The target was a peptidase S26 domain-containing protein from unclassified Candidatus Saccharibacteria, possibly a single domain of it. Its site consisted mainly of an N-terminal strand, neighbouring strands and nearby loops.

Target sequence: MKIYRVTGESMEPTYSPGAILLGSGWVSSRPGRVAVLDSRACTRRTQSATGRNHIKRIRRIDQHGVWVEGDNAESSIDSRHVGYIGLEHIEAVIVKKIA

Starting nanobody (VHH) sequence: DVQLVESGGGLVQAGGSLRVSCAASGRTSSINTIGWFRQAPGKEREFVAAIDWSVGGAYYADSVKGRFTISRDSAKNTVYLQMNSLKPEDTAVYYCAAEVGGEVMYLSNENDYDYWGQGTQVTVSS

Modelled complex:
């Protein structure tokens, strides 16, 4: 189990900056669940990798991969901008908010 | 860029107390989180505590919970680690680290921290 701090706004209003979340690498990825993604998952191909993790909701999983979206569309760079993401980019699934 | 300088390390007897400081300078408004890590000789660096830069919410490793307190003086851009009830196993170099930007960070993962201090030695004698 991993402890995460939300630092961005892409999951508002579900998670606000400062929220403390519990994530698991052993919980299966399913539509409706919130995932922590590695730094390359939502980077446009012309941008340098930043080393920063992302947090997004899984909307769809199919033969093309995982479709993810932030709950705050105004502040989220996600599958609406970069398309499907490989399953290998999912680091953890959020299991609960603990603060 | 953010620069971090630790101070306040030294030699202390078991059961004693010590406060170490982390002074931040540069683009300090971009900091989200300050964390403390420590590394004993021959061991991997381990997470100690973290604090939210703006609000001050704190999180502690189990091994120090109840003995250590992390705090911030926003007027001085300085984070403190008050270490009480010190044990010989607390002997280590203590590093502060800053995370800037991003959407989410793994608090105990050193790779999620962008800027690091040089470290300050804390030695707890038996």
């Amino acid at each position: 189990m991993k402890i995460y701090r939300v630092t961005g706004e892409s999951m508002e209003p579900t998670y606000s900056p400062g929220a403390i979340l519990l994530g698991s690498g052993w919980v299966s990825s399913r539509p409706g669940r919130v995932a922590v993604l590695d730094s390359r998952a939502c980077t446009r191909r012309t941008q340098s990798a930043t080393g920063r993790n992302h947090i997004k909701r899984i909307r769809r999983i199919d033969q093309h991969g995982v479709w993810v979206e932030g709950d705050n569309a105004e502040s989220s760079i996600d599958s609406r901008h970069v398309g499907y993401i490989g399953l290998e980019h999912i680091e953890a699934v959020i299991v609960k908010k603990i603060a | 860029d953010v620069q971090l300088v630790e101070s306040g390390g030294g030699l202390v007897q078991a059961g004693g107390s010590l406060r170490v400081s982390c002074a931040a300078s540069g683009r300090t408004s971009s900091i989200n989180t300050i964390g403390w890590f420590r590394q004993a000789p021959g061991k991997e660096r381990e997470f100690v505590a973290a604090i939210d830069w703006s609000v001050g919410g704190a999180y502690y490793a189990d091994s120090v919970k109840g003995r250590f307190t992390i705090s911030r003086d926003s007027a001085k851009n300085t984070v403190y680690l008050q270490m009480n009830s010190l044990k010989p196993e607390d002997t280590a170099v203590y590093y502060c680290a800053a995370e800037v930007g991003g959407e989410v960070m793994y608090l105990s993962n050193e790779n999620d921290y962008d800027y690091w201090g040089q470290g300050t030695q804390v030695t707890v004698s038996s």

Residues are numbered sequentially along each chain, without an antibody scheme. All structures and outcomes were computed rather than measured, reflecting how a predictive model judged each variant's interface.

The binder's CDR3 ran along target Ile3 to Gly8, pairing backbone with backbone, and reached toward target His54, Ile55 and Lys56, with CDR1 and CDR2 alongside. Target Lys2, Arg5, Arg52 and Lys56 made the site basic. Each step made one change to the template, meaning the best design so far.

The first step was Met105→Arg, at a CDR3 residue whose backbone paired with that of target Arg5. It was predicted to be very harmful and was dropped. The model could no longer place the binder confidently, perhaps because the two arginines repelled each other.

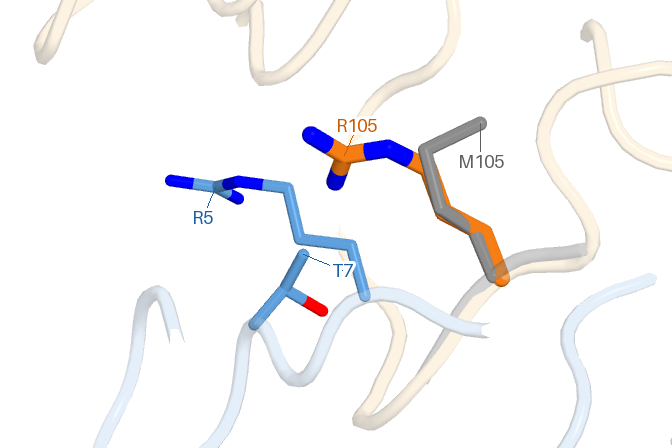
Met105→Arg beside target Arg5 and Thr7, with the old side chain gray, the new one orange and target residues blue. Only one of the repeated predictions is pictured each time, with dashes for its possible hydrogen bonds; only those that persist from model to model count as bonds in the text.

Gly101→Lys altered a CDR3 glycine that only grazed target Thr7 and Arg52. By the model, this variant was far less likely to bind. No reliable arrangement emerged; a long, positive side chain probably fitted poorly beside that arginine.

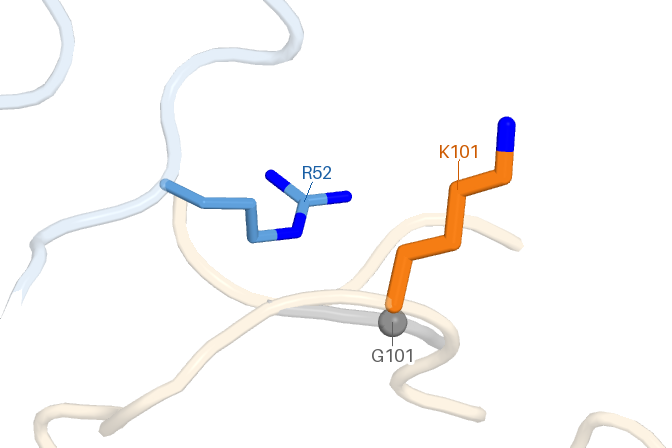
Gly101→Lys near target Arg52.

Glu103→Leu replaced a CDR3 glutamate that formed a salt bridge with target Lys56 and hydrogen bonds with target Thr7, Gly8, Ser10, His54 and Ile55. The change was expected to hurt badly. The complex became uncertain, plausibly because leucine cannot supply the carboxylate's charge or hydrogen bonds.

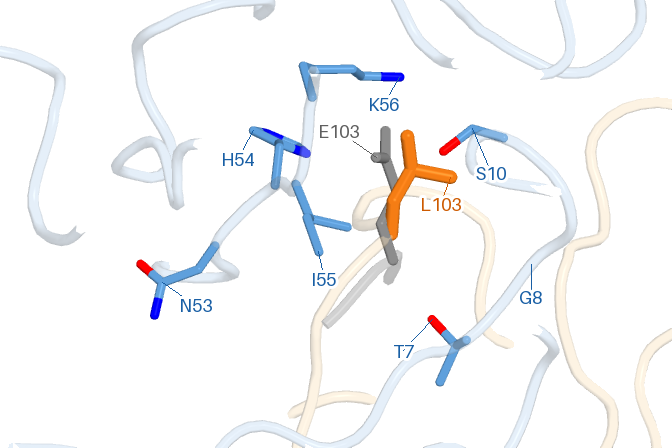
Glu103→Leu among target Ser10, His54, Ile55 and Lys56.

Glu99→Thr changed a CDR3 residue that lightly brushed target Thr7. It was predicted to be neutral, and the template stayed as it was. Threonine just reached target Arg52, while binder Val104 lost contact with target Val36. The glutamate apparently contributed little in this template.

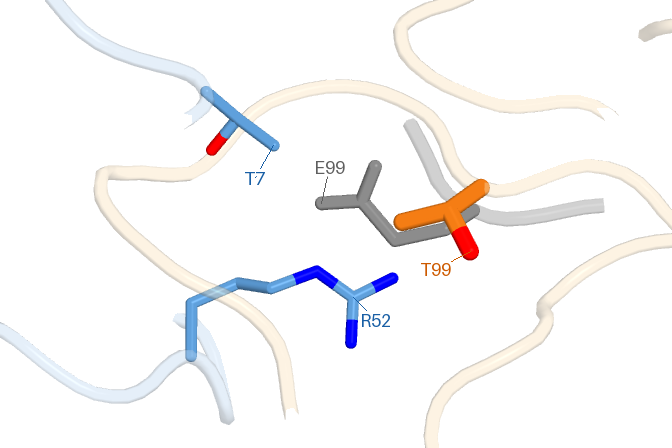
Glu99→Thr with target Thr7 and Arg52.

Glu103→Val returned to the glutamate held by target Ser10, His54 and Lys56. The prediction was strongly deleterious, with no dependable placement of the binder. Like leucine, valine presumably left these polar groups without a partner.

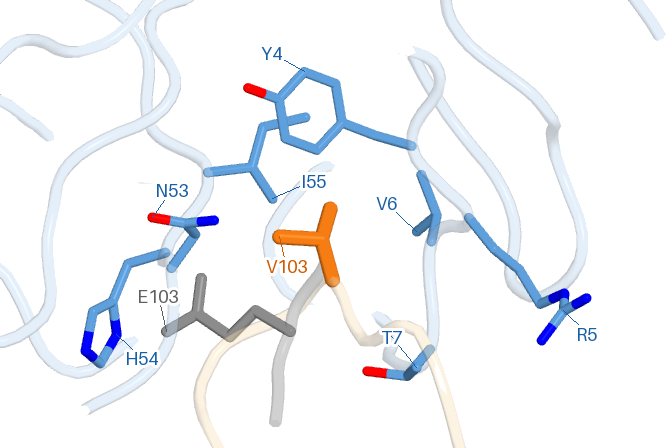
Glu103→Val near target Thr7, Asn53, His54 and Ile55.

Tyr106→Glu exchanged a CDR3 ring that rested against target Lys2 and Tyr4. The change was predicted to be highly beneficial, and the variant became the template. Glutamate kept both contacts, and binder Met105 now lay against target Arg5. Negative charge probably suited the surroundings of the lysine, although no salt bridge to it appeared.

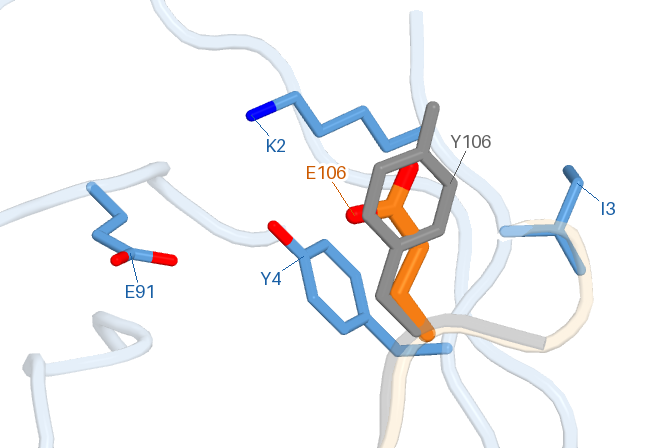
Tyr106→Glu beside target Lys2, Ile3 and Tyr4.

Tyr59→Ser shortened a CDR2 side chain that leaned on target Ile3. It was expected to hurt and was not kept. Serine only skimmed target Arg5 and Ile20. Binder Gly57 gained a hydrogen bond to that arginine, but binder Thr33 lost its own, and binder Leu107 no longer packed against target Ile3. The ring may have supported this hydrophobic patch.

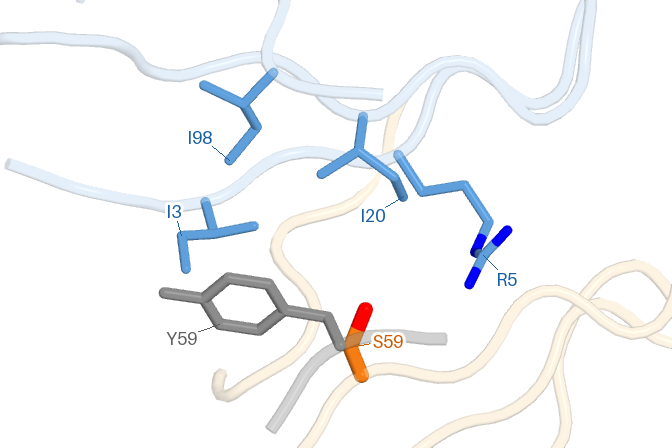
Tyr59→Ser with target Ile3, Arg5 and Ile20.

Thr33→Val, in CDR1, replaced a threonine that touched and hydrogen-bonded to target Arg5 in the template. Predicted to be helpful, it was carried forward with Glu106. Valine hardly met the arginine, binder Asp52 kept its salt bridge there but lost its packing, and binder Tyr59 shifted from target Ile3 to Ile20. These contacts do not readily explain the gain.

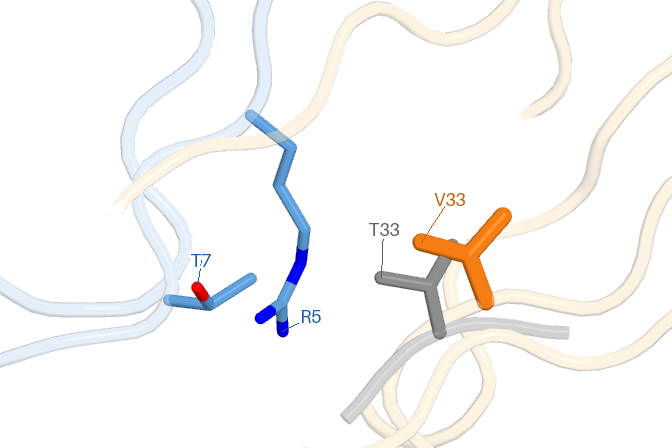
Thr33→Val near target Arg5 and Thr7.

Asp52→Asn neutralized the CDR2 residue that formed a salt bridge with target Arg5. The model found the variant less likely to bind. Asparagine packed against and hydrogen-bonded to the arginine and also bonded to the backbone of target Gly18, but these contacts seemingly could not replace the charge pair.

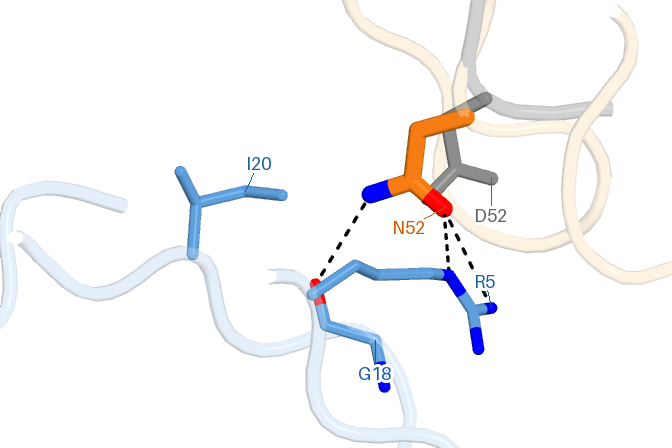
Asp52→Asn with target Arg5, Gly18 and Ile20.

Glu103→His substituted a ring for the carboxylate that engaged target Ser10, His54 and Lys56. This was predicted to be severely harmful, and the binder's position was left unresolved. Histidine can form hydrogen bonds, so polarity without glutamate's charge and shape was probably insufficient.

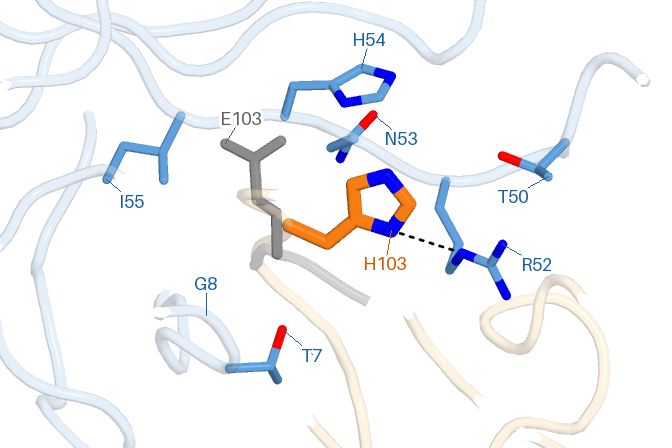
Glu103→His near target Thr7, Gly8, His54 and Ile55.

Leu107→Ser changed a CDR3 residue that met target Ile3 through both packing and backbone pairing. It was expected to hurt greatly. Serine lost both interactions and made only glancing contact with target Ile3 and Arg5, while other contacts rearranged. Leucine's hydrophobic bulk likely held this end of the paired strand in place.

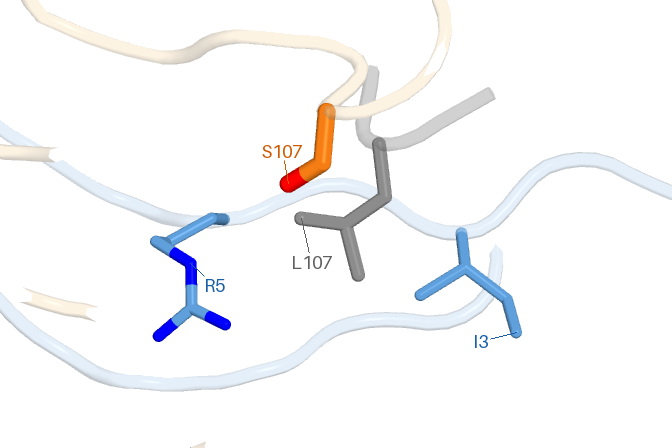
Leu107→Ser beside target Ile3 and Arg5.

Glu106→Leu revisited the position lying against target Lys2 and Tyr4. Binding became much less likely, by the model. Leucine kept those contacts, but binder Met105 stopped packing against target Arg5. The template's salt bridge from binder Glu99 and hydrogen bond from binder Val100, both to target Arg52, also vanished. Packing without the charge appeared insufficient here.

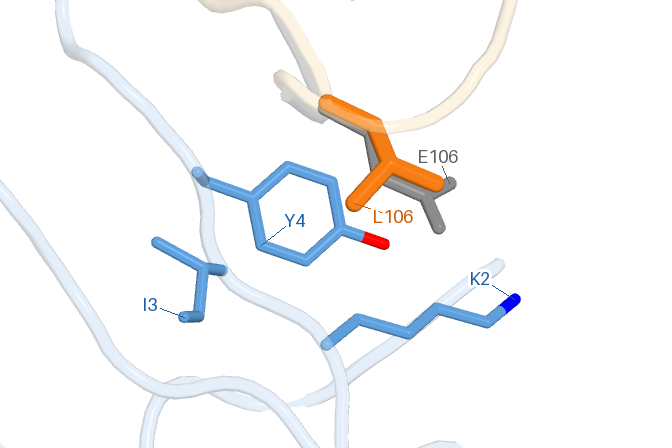
Glu106→Leu beside target Lys2, Ile3 and Tyr4.

Asn32→Lys lengthened a CDR1 residue nestled against target Arg5 and Thr7. The change was predicted to be strongly deleterious. Lysine retained only a faint contact with the arginine, and binder Val100 lost its bond to target Arg52. Both extra length and like charge may have been responsible.

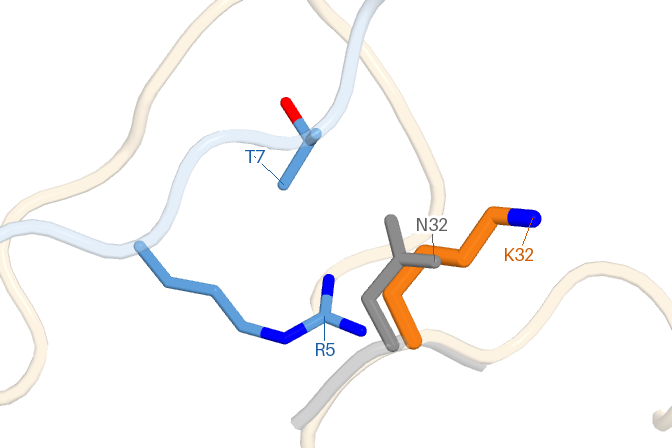
Asn32→Lys near target Arg5 and Thr7.

Tyr59→Glu replaced the ring that now sat on target Ile20. This variant was far less likely to bind, according to the model. Glutamate still touched the isoleucine, while binder Met105 moved its packing from target Arg5 to Thr7. Together with the serine result, this suggested that the hydrophobic patch preferred a broad ring to a smaller polar group.

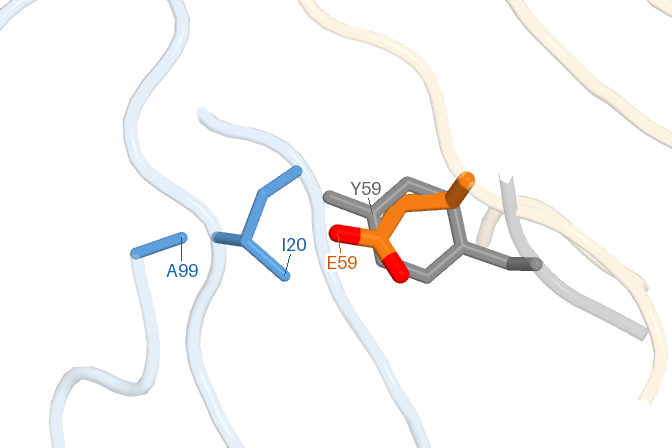
Tyr59→Glu with target Ile20 and Ala99.

Met105→Thr altered a residue that by now met target Arg5 through packing as well as backbone pairing. It was predicted to be harmful. The pairing survived, but the packing went, as did hydrogen bonds from binder Val100 and Gly102 to target Arg52 and Gly8, respectively. A long, uncharged side chain probably lay better along the arginine.

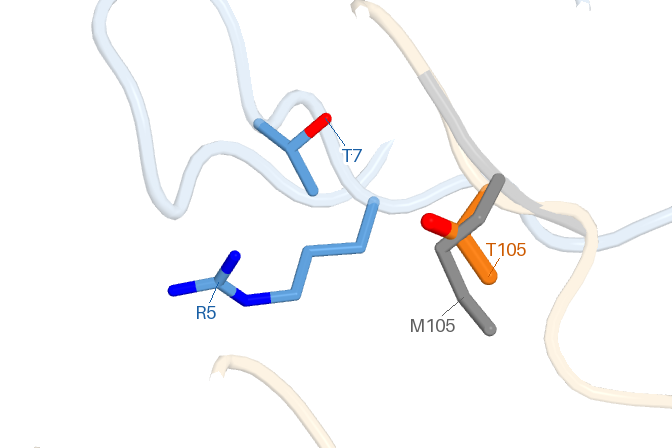
Met105→Thr beside target Arg5 and Thr7.

Glu106→Phe put an aromatic ring where glutamate touched target Lys2 and Tyr4. The expected effect was very harmful. Phenylalanine contacted both, yet binder Met105 again lost its packing against target Arg5. Tyrosine, leucine and phenylalanine all trailed glutamate despite touching the same residues, pointing to charge as the likely difference.

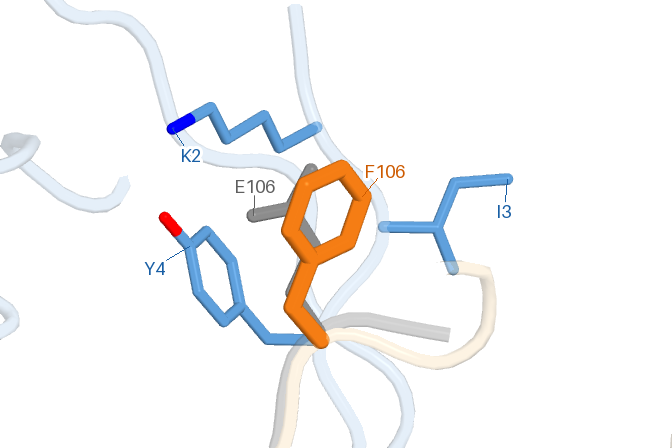
Glu106→Phe beside target Lys2, Ile3 and Tyr4.

Asn32→Gln extended the amide resting on target Arg5 and Thr7. This was expected to hurt. Glutamine stayed against the threonine and traded packing on the arginine for a hydrogen bond. As with lysine, the longer side chain may have fitted less snugly.

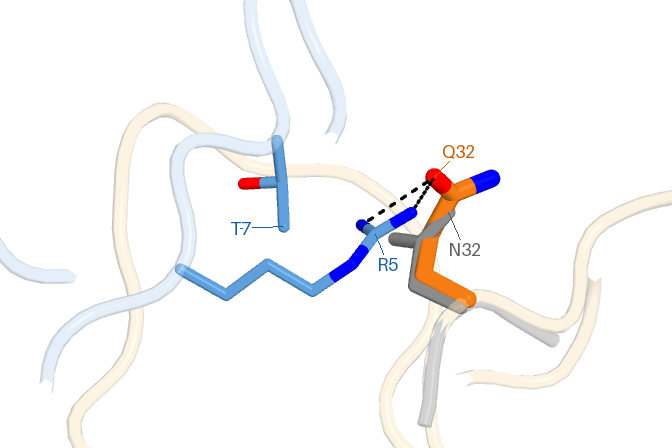
Asn32→Gln near target Arg5 and Thr7.

Val104→Asp changed a CDR3 residue tucked among target Tyr4, Asn53, His54 and Ile55, its backbone bonded to target Thr7. The model predicted a highly deleterious effect and gave no trustworthy complex. Burying a charge in this partly hydrophobic recess was probably costly.

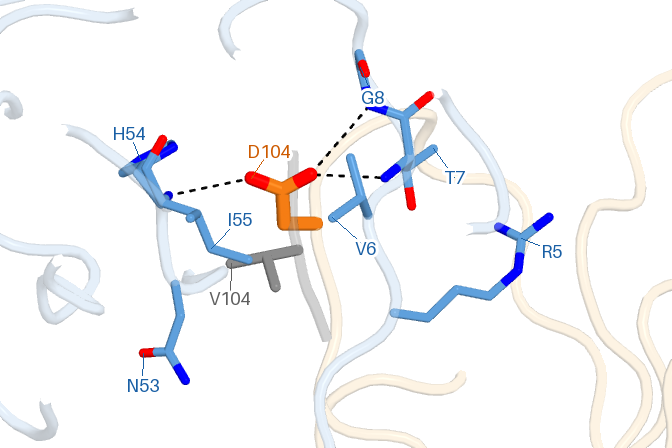
Val104→Asp near target Thr7, Asn53, His54 and Ile55.

The best design overall carried Thr33→Val and Tyr106→Glu. By the model, it was far more likely to bind than the starting nanobody, and its interface was predicted with moderate confidence.

Final sequence: DVQLVESGGGLVQAGGSLRVSCAASGRTSSINVIGWFRQAPGKEREFVAAIDWSVGGAYYADSVKGRFTISRDSAKNTVYLQMNSLKPEDTAVYYCAAEVGGEVMELSNENDYDYWGQGTQVTVSS

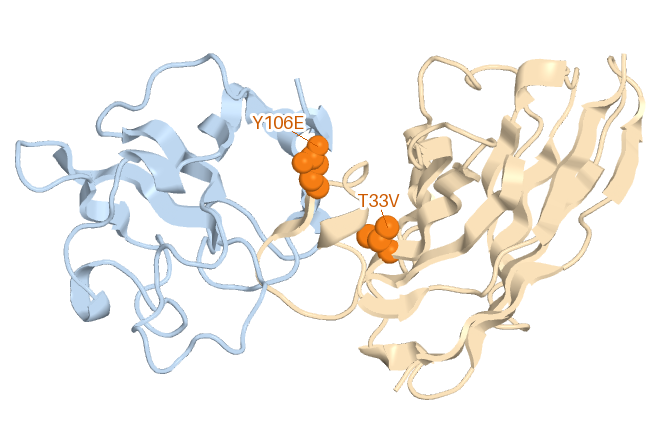
The whole final complex, with the target pale blue, the binder pale orange and the changed side chains, Val33 and Glu106, as orange spheres.

For this target, the predictions favored a binder whose CDR3 paired with the N-terminal strand and whose acidic groups faced basic residues. Binder Glu103 met target Lys56 within a network of hydrogen bonds, binder Glu106 lay beside target Lys2, and binder Asp52 paired with target Arg5. Binder Glu99 and Asp114 also bridged to target Arg52 in the final complex, though the value of those bridges was not tested directly.

Around these charges, the predictions favored nonpolar packing from the binder: compact Val104, long Met105, bulky Leu107 and aromatic Tyr59. In CDR1, they preferred the short amide of Asn32 and valine over threonine at position 33. They argued against positive charge at binder positions 32, 101 and 105, acids at 59 and 104, smaller polar residues at 59, 105 and 107, and giving up the carboxylates at 52, 103 and 106.